Designing a minibinder for a STAS/SEC14 domain-containing protein

A proline stands where a loop with two consecutive glycines turns into a helix, offering a binder a nonpolar ring beside exposed backbone. This site belongs to a STAS/SEC14 domain-containing protein from Dechloromonas agitata, and the binder is a 71-residue miniprotein.

Target sequence: MSHFAAHGYYRISWHGDVIKVVVGDLFNREGVEQLVAEIDQAVAQGARTGWGLLLDARQWQGGTPEAFELWLTRLEGWIRAGELRAYSALYAESIQVFPGGTIRDRLTPLLPYFSSPDEAACWQWLGSQGLAVGTAG

Starting binder sequence: SSDVDVDVEVERVRSERGRDAFKLTVTVRHKDPSKPPIPPQSLVLELDGPPEPGDEEEMRAYAERIKALYQ

Here is the predicted structure of the unmutated complex.
């Protein structure tokens, strides 16, 4: 299996029971591997038994097929482990082709899912799922 | 310099939800012919509405950007 340089920008921060993941640029598998490892570390360090995810994808431009498959595979793993309880996607309103619908279709049978271009709506929805939500300061 | 050749193909399709979409297929081939073939990978990218002029051109430009990620 070939190994390529990691691509994709990300930042992670905790807000109560929710991990906010800001993503940008194009991701490949190697970039998603790095992101997932950092999420796993943050979850382990916080000793949380259940959490929500806010994916801030307003600057995200897409990725390779392998990147999408890895992300979905890892999301399913967190869901099956009883860790990931709710998923919110914050996306830019855009006329560009955007693969968010594929992620939505895979996730909606598995857990509560909400998407919006309005960050406040995403946080309000996550709170409605029983998660403690906070804003970093 | 990569040890693979990469092709990215784009075709118009209908998604499983019945929406207009593009199917993006990535084929990664080892330059070393002794290595086993890598199965192609694909992704279906739905449009939010009817196809617009320029969508195919935008998708082909996207495909070139995706191809560059295998470098």
């Amino acid at each position: 299996m070939s190994h390529f340089a990691a691509h994709g920008y990300y930042r992670i921060s905790w807000h109560g029971d929710v991990i906010k993941v800001v993503v940008g640029d194009l991701f490949n598998r190697e970039g998603v591997e790095q992101l997932v490892a950092e999420i796993d570390q943050a979850v382990a360090q916080g000793a949380r038994t259940g959490w929500g995810l806010l994916l801030d994808a307003r600057q995200w431009q897409g990725g390779t097929p392998e990147a999408f498959e890895l992300w979905l595979t890892r999301l399913e793993g967190w869901i099956r482990a009883g860790e990931l309880r709710a998923y919110s996607a914050l996306y830019a309103e855009s006329i560009q082709v955007f693969p968010g619908g594929t992620i939505r279709d895979r996730l909606t049978p598995l857990l509560p899912y909400f998407s919006s271009p309005d960050e406040a709506a995403c946080w309000q929805w996550l709170g409605s799922q029983g998660l403690a939500v906070g804003t970093a300061g | 310099s990569s040890d693979v050749d990469v092709d990215v193909e784009v075709e118009r399709v209908r998604s499983e939800r019945g929406r207009d979409a593009f199917k993006l297929t990535v084929t990664v081939r080892h330059k070393d012919p002794s290595k086993p073939p890598i199965p192609p990978q694909s992704l279906v990218l739905e449009l939010d509405g009817p196809p617009e002029p320029g969508d195919e051109e935008e998708m082909r430009a996207y495909a070139e950007r995706i191809k560059a990620l295998y470098q």

All structures and binding effects described here come from computation, and none has been measured.

In the starting model, binder residues Val26, Gln41 and Leu43 gather around that proline, the target's Pro65. The binder's helix runs past target residues Leu26 and Gly63, while its strands reach Phe4 on one side of the site and Val97 and Pro99 on another. Each candidate carries one or two binder substitutions and is compared with the template, the best design so far.

(1) R17K with I66Y is predicted to bind much more weakly, and the model cannot place the candidate with confidence. In the template, binder Arg17 is a loop residue near the target's like-charged Arg104, and Ile66 rests against target Gly63 from the helix. Lysine keeps the positive charge, whereas tyrosine adds a large ring where the helix approaches the target's backbone. Crowding is plausible, but either substitution could be responsible.

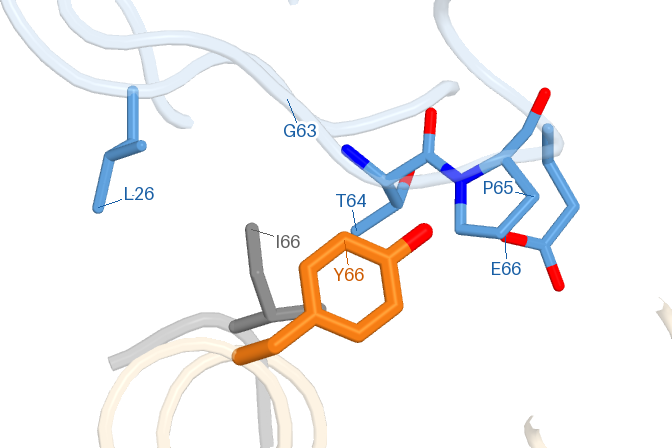
I66Y overlaid on the template's pose near target Leu26, Gly63, Thr64 and Pro65, with the old side chain gray, the new one orange and target residues blue. Throughout, dashed lines are the polar contacts of just the one model drawn; only those that persist from model to model count as bonds in the text.

(2) I66M alone also gives much weaker predicted binding, with no reliable pose. Methionine is hydrophobic like isoleucine, but longer, unbranched and more flexible. Because target Gly63 has no side chain, whatever touches it must fit against backbone, and the result suggests that isoleucine's compact shape matters here.

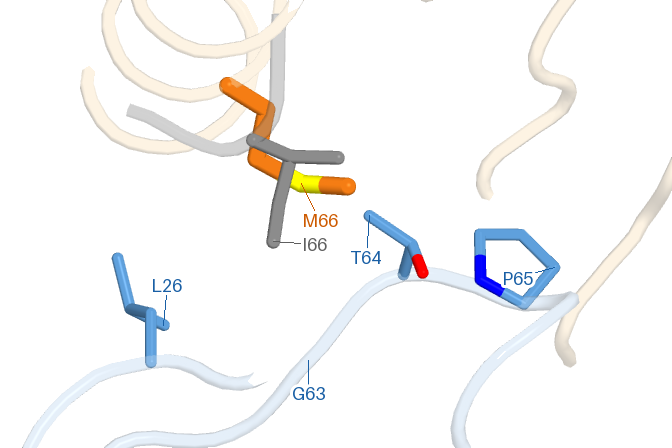
I66M superimposed on the template's pose, beside target Leu26, Gly63, Thr64 and Pro65.

(3) With L69W, the binder is predicted to bind far more weakly, and its position becomes uncertain. Binder Leu69, at the end of the helix, nestles among target His7, Leu26, Asn28 and Thr64, and its backbone hydrogen-bonds to Asn28. Tryptophan's double ring probably cannot fit a space bordered by so many residues.

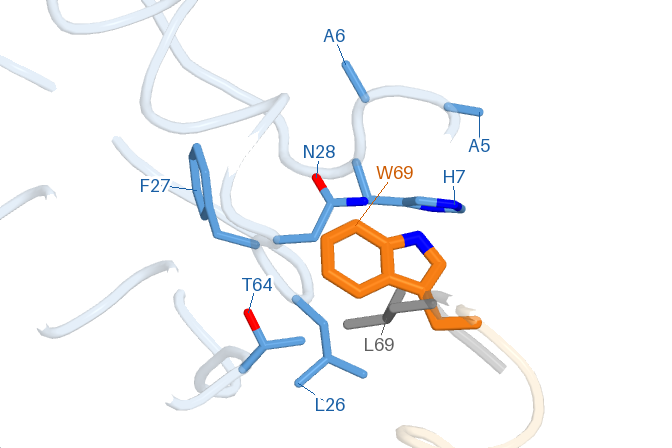
L69W overlaid on the template's pose, among target His7, Leu26, Asn28 and Thr64.

(4) The pair R65Y and I66L is predicted to bind much more weakly and yields no trustworthy complex. Binder Arg65, in the helix, lies against target Leu26 and hydrogen-bonds to Gln61, a combination that suits its long stem and polar tip. Tyrosine is unlikely to reproduce that geometry, and leucine shifts the branch point of the side chain facing Gly63. Their effects cannot be separated.

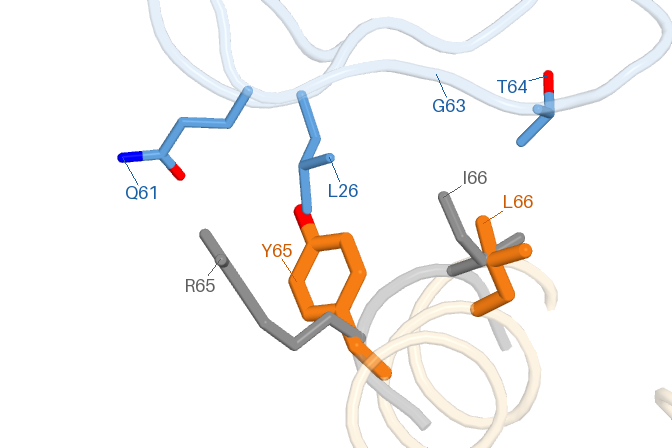
R65Y and I66L laid over the template's pose, with target Leu26, Gln61, Gly63 and Thr64.

(5) D48K is predicted to bind more weakly, again without a dependable pose. Binder Asp48 sits in a loop and only grazes target Ser94. Reversing its charge could disturb the loop or the wider electrostatics, but so slight a contact does not explain the result.

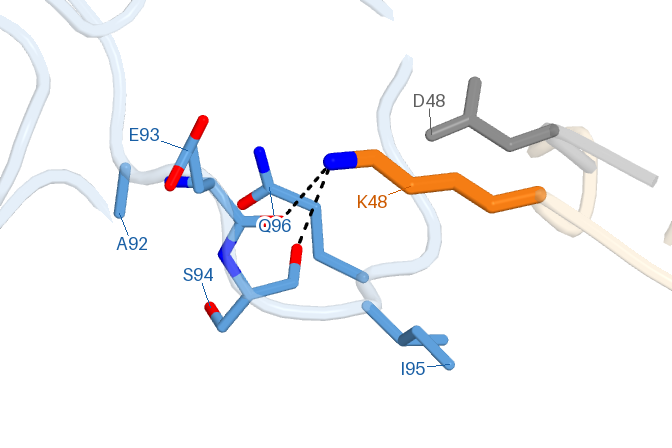
D48K near the target stretch from Ala92 to Gln96, including Ser94.

(6) V4F together with L45F is predicted to bind more tightly, and this candidate becomes the template. Both strand positions keep their partners: binder residue 4 meets the target's own Phe4, and residue 45 meets target Val97 and Pro99. Binder Ser1 now touches target Phe4 as well. Larger rings may cover these nonpolar surfaces more fully, although the pair does not reveal which substitution supplies the gain.

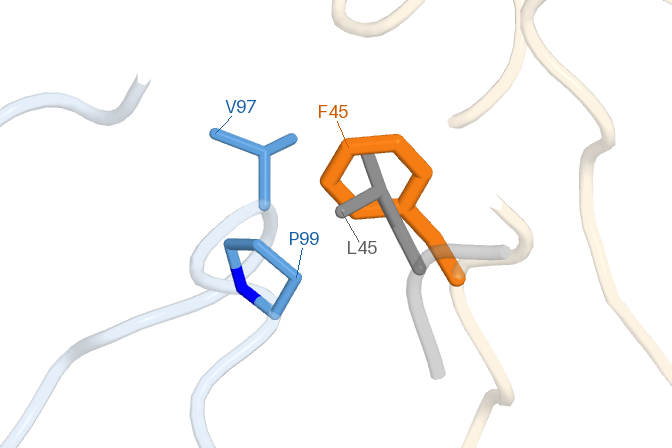
L45F beside target Val97 and Pro99.

(7) For E58F, the prediction is tighter binding, so it joins the template. Glu58, in the binder's helix, has no consistent contact with the target, whereas Phe58 packs against target Val97. The likely benefit is that a hydrophobic ring, unlike a carboxylate that prefers water, can bury more of a valine already touched by binder Phe45.

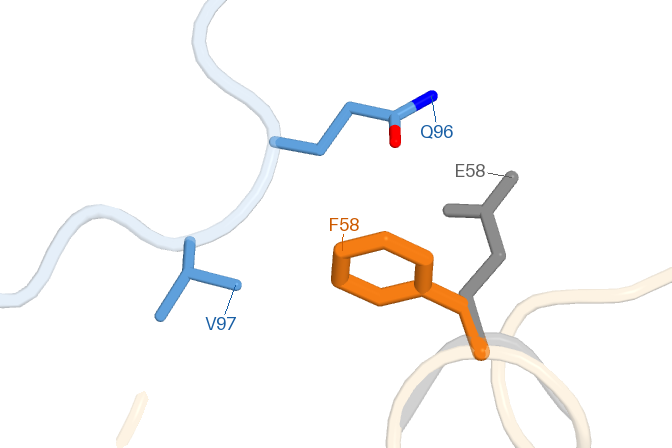
E58F next to target Gln96 and Val97.

(8) Combining Y62Q and L69Y gives a candidate predicted to bind far more weakly, with no convincing placement. Binder Tyr62, in the helix, touches target Gly62 and Val97 and hydrogen-bonds to the backbone of Gly63. Glutamine can form hydrogen bonds but lacks the ring and its reach. Meanwhile, tyrosine at 69 brings extra bulk to the space beside target His7 and Asn28. Either change could account for the loss.

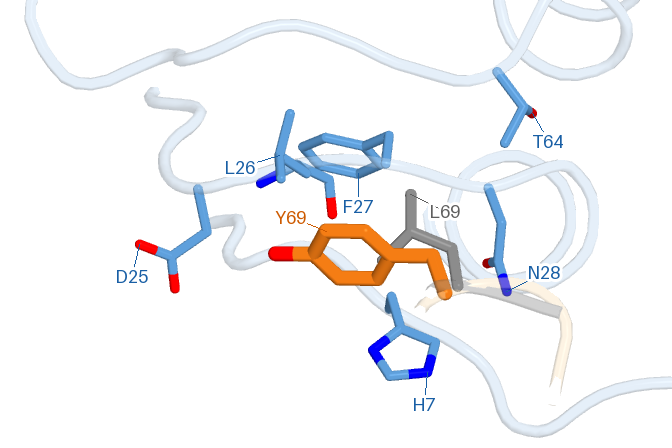
L69Y superimposed on the template's pose, among target His7, Leu26, Asn28 and Thr64.

(9) P40K is predicted to bind about as tightly as the template and is not kept. Neither proline nor lysine at this binder loop position makes steady contact with the target, which probably explains the indifference. Binder Met59 picks up a contact with target Val97, without evident benefit.

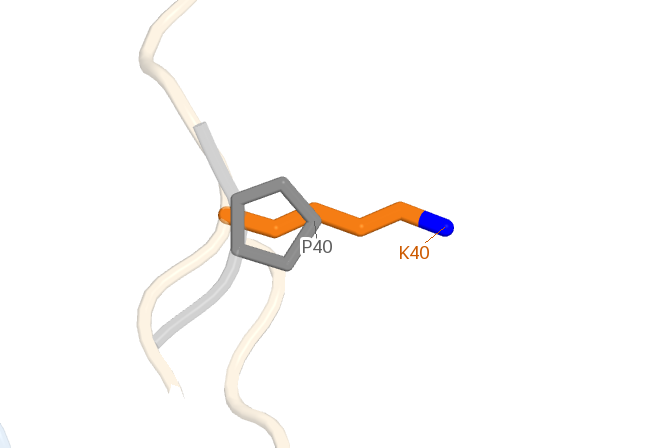
P40K, with no target residue near enough to be drawn.

(10) F58S with Y70V is predicted to bind much more weakly, and the model finds no secure pose. Serine removes the binder ring that covers target Val97. Valine replaces Tyr70, which lies just beyond the helix, packs against target Phe4, Thr64 and Glu66, and hydrogen-bonds to Glu66. Both substitutions give up aromatic surface, and valine also lacks the hydroxyl, so neither can be singled out.

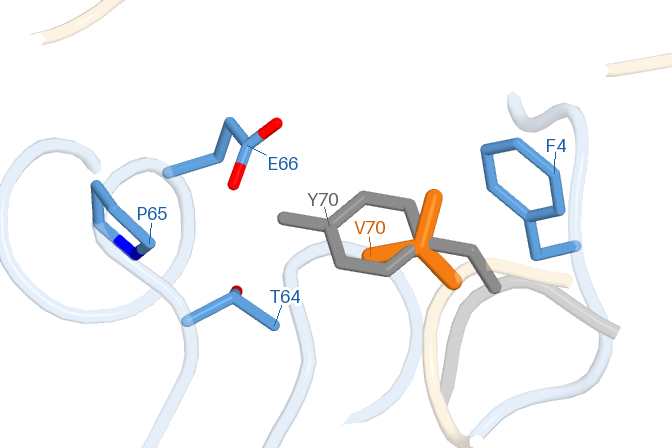
Y70V overlaid on the template's pose, near target Phe4, Thr64, Pro65 and Glu66.

(11) A candidate carrying L69F is predicted to bind far more weakly. The ring still touches target His7, Leu26 and Asn28 and newly reaches Phe27, but the Thr64 contact and the backbone hydrogen bond to Asn28 disappear. Binder Ile66 also loses its contact with Gly63. The oversized side chain seems to push the helix out of position, in keeping with the tryptophan result.

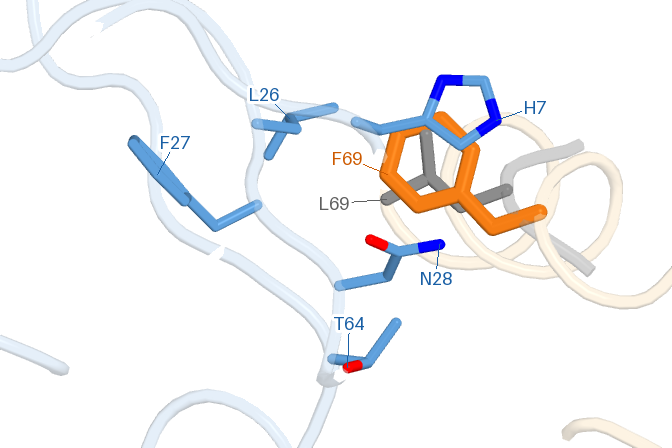
L69F among target His7, Leu26, Phe27, Asn28 and Thr64.

(12) L43F leaves predicted binding essentially unchanged, and the template keeps leucine. From the binder's third strand, Phe43 retains the contacts with target Pro65 and Phe68 and adds Thr102. Binder Phe45 also reaches Phe68, but Gln41 loses Pro65, and binder Arg19 comes near the target's like-charged Arg104. The position appears to have room for a ring, with gains and losses that may cancel.

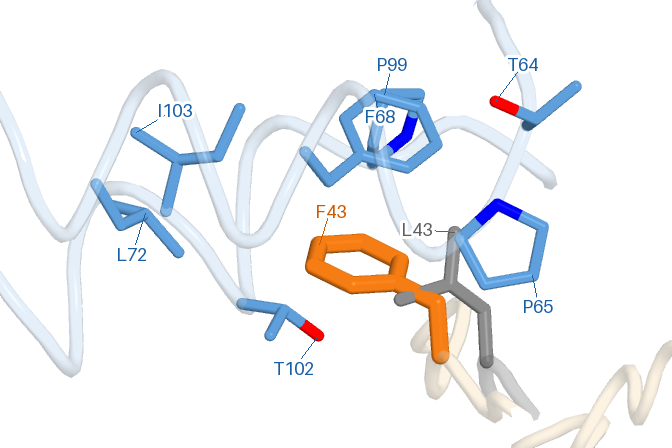
L43F with target Pro65, Phe68, Pro99 and Thr102.

(13) When L69A and Y70F are combined, the binder is predicted to bind much more weakly and cannot be positioned reliably. Alanine would leave most of leucine's space beside target His7 and Leu26 empty. Phenylalanine keeps the ring at 70 but drops the hydroxyl that can bond to target Glu66. The pair cannot establish how much that hydroxyl matters by itself.

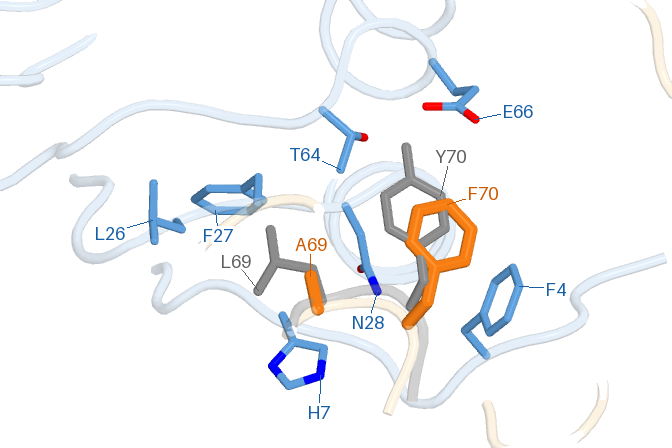
L69A and Y70F laid over the template's pose, with target Phe4, His7, Leu26, Asn28 and Glu66.

(14) L69T is predicted to bind more weakly. Threonine preserves the backbone hydrogen bond to target Asn28 and the packing against His7 and Asn28, but no longer reaches Leu26 or Thr64. Binder Ile66 gains a contact with Leu26, apparently too little to compensate. A smaller, more polar residue seems to underfill the space that the aromatic residues overfill.

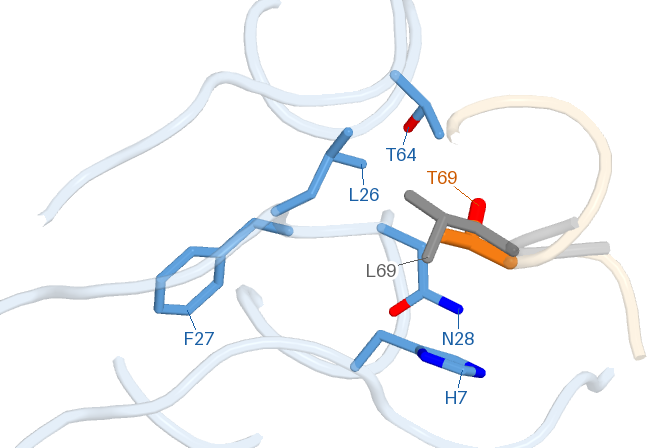
L69T surrounded by target His7, Leu26, Asn28 and Thr64.

(15) With Q41E, the candidate is predicted to bind more tightly and becomes the new template. Glutamine and glutamate at this position in the binder's third strand both pack against target Pro65 and Glu66. The contacts do not explain the gain, particularly since a negative charge now sits beside another.

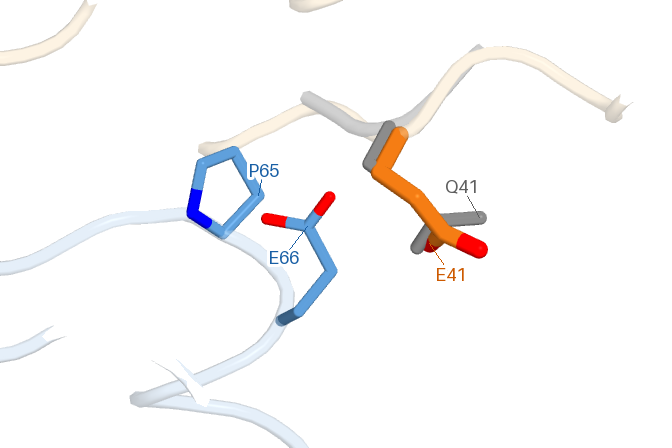
Q41E beside target Pro65 and Glu66.

(16) Q71V makes little difference to predicted binding and is not adopted. Gln71, the binder's C-terminal residue, forms a hydrogen bond with target Ala5, backbone to backbone. Valine only brushes target Phe4, Ala5 and His7, and the bond is no longer seen, which suggests that it contributes little.

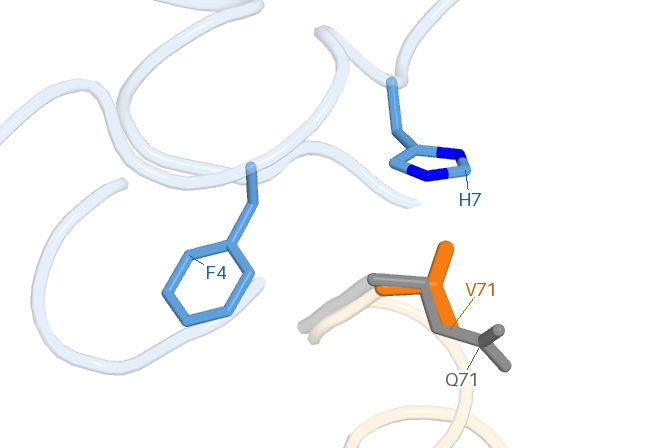
Q71V near target Phe4 and His7.

(17) Q71Y is predicted to bind more weakly. Tyrosine keeps the backbone bond to target Ala5, adds packing against Ala5 and His7, and hydrogen-bonds to His7. These additions do not explain the loss, and they show that a richer set of contacts need not mean a better prediction.

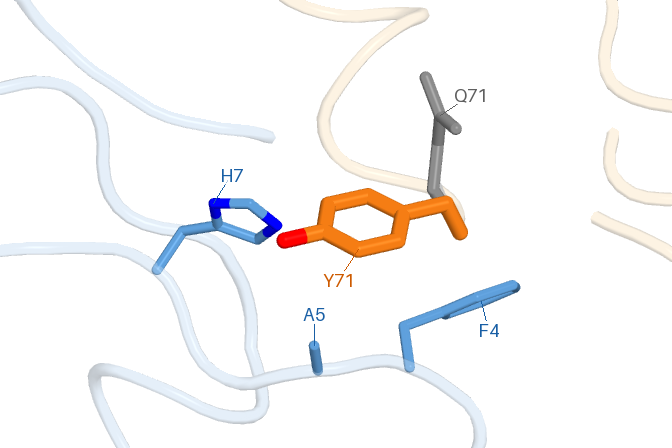
Q71Y alongside target Phe4, Ala5 and His7.

(18) The reversion F45L is predicted to bind about as tightly as the template, which retains phenylalanine. Leucine keeps target Val97 and Pro99 but loses Phe98. Binder Tyr62 gains a contact with Val97, and binder Glu46 is no longer close to the target's like-charged Asp105. Either hydrophobic residue seems adequate. This hints that V4F matters more in candidate 6, although the template has changed since then.

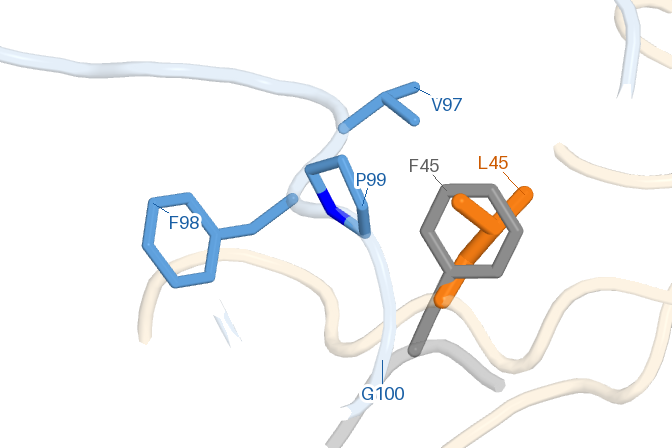
F45L against target Val97, Phe98 and Pro99.

(19) For E41I, the prediction is much weaker binding. Isoleucine still packs against target Pro65 and Glu66 and adds target Glu69, so lost contacts are not the explanation. One possibility is that a branched hydrophobic group beside two carboxylates hinders their hydration, while the polar tips of glutamine and glutamate remain compatible with water.

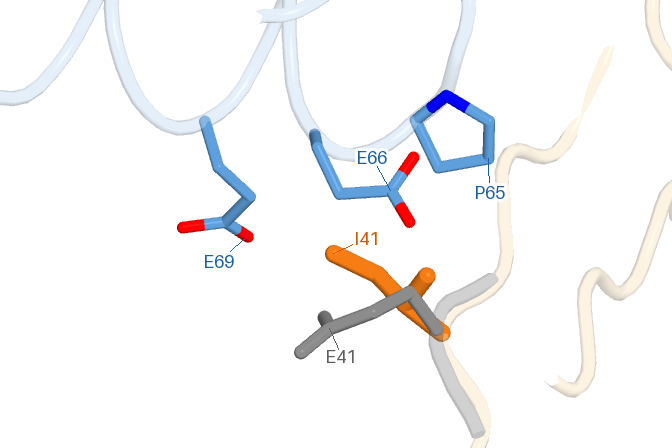
E41I with target Pro65, Glu66 and Glu69.

The best design overall is candidate 15, which carries V4F, Q41E, L45F and E58F. It is predicted to bind much more tightly than the starting binder, and its interface is modelled with confidence.

Final binder sequence: SSDFDVDVEVERVRSERGRDAFKLTVTVRHKDPSKPPIPPESLVFELDGPPEPGDEEFMRAYAERIKALYQ

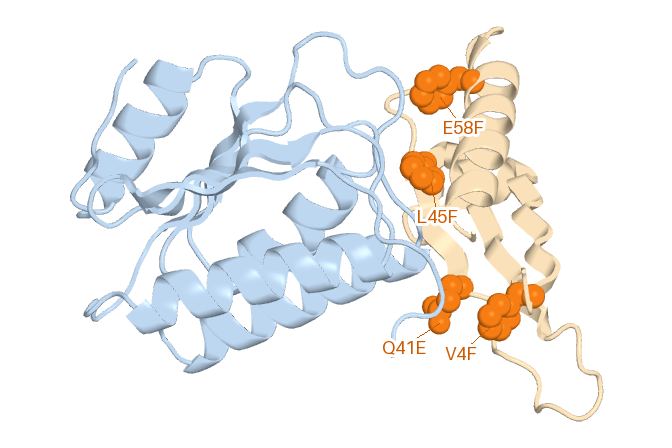
The whole final complex, with the target pale blue, the binder pale orange and the side chains that differ from the start shown as orange spheres.

Against this target, the predictions favor a close fit at the end of the binder's helix. Position 69 prefers leucine, which fills the space among target His7, Leu26, Asn28 and Thr64 while its backbone bonds to Asn28. Position 66 prefers isoleucine against Gly63. Binder Tyr62, Arg65 and Tyr70 combine packing with hydrogen bonds to target Gly63, Gln61 and Glu66, respectively. They are sensible to keep, though each is replaced only alongside another substitution.

Around that core, the predictions favor hydrophobic cover: phenylalanine at binder position 58 for target Val97, and probably phenylalanine at 4 for target Phe4. Leucine and phenylalanine serve about equally at 43, against Pro65 and Phe68, and at 45, against Val97 and Pro99. Position 41 does best with a polar residue, glutamate ahead of glutamine. The changes to avoid are aromatic or smaller residues at 69, methionine at 66, isoleucine at 41, lysine at 48 and tyrosine at 71.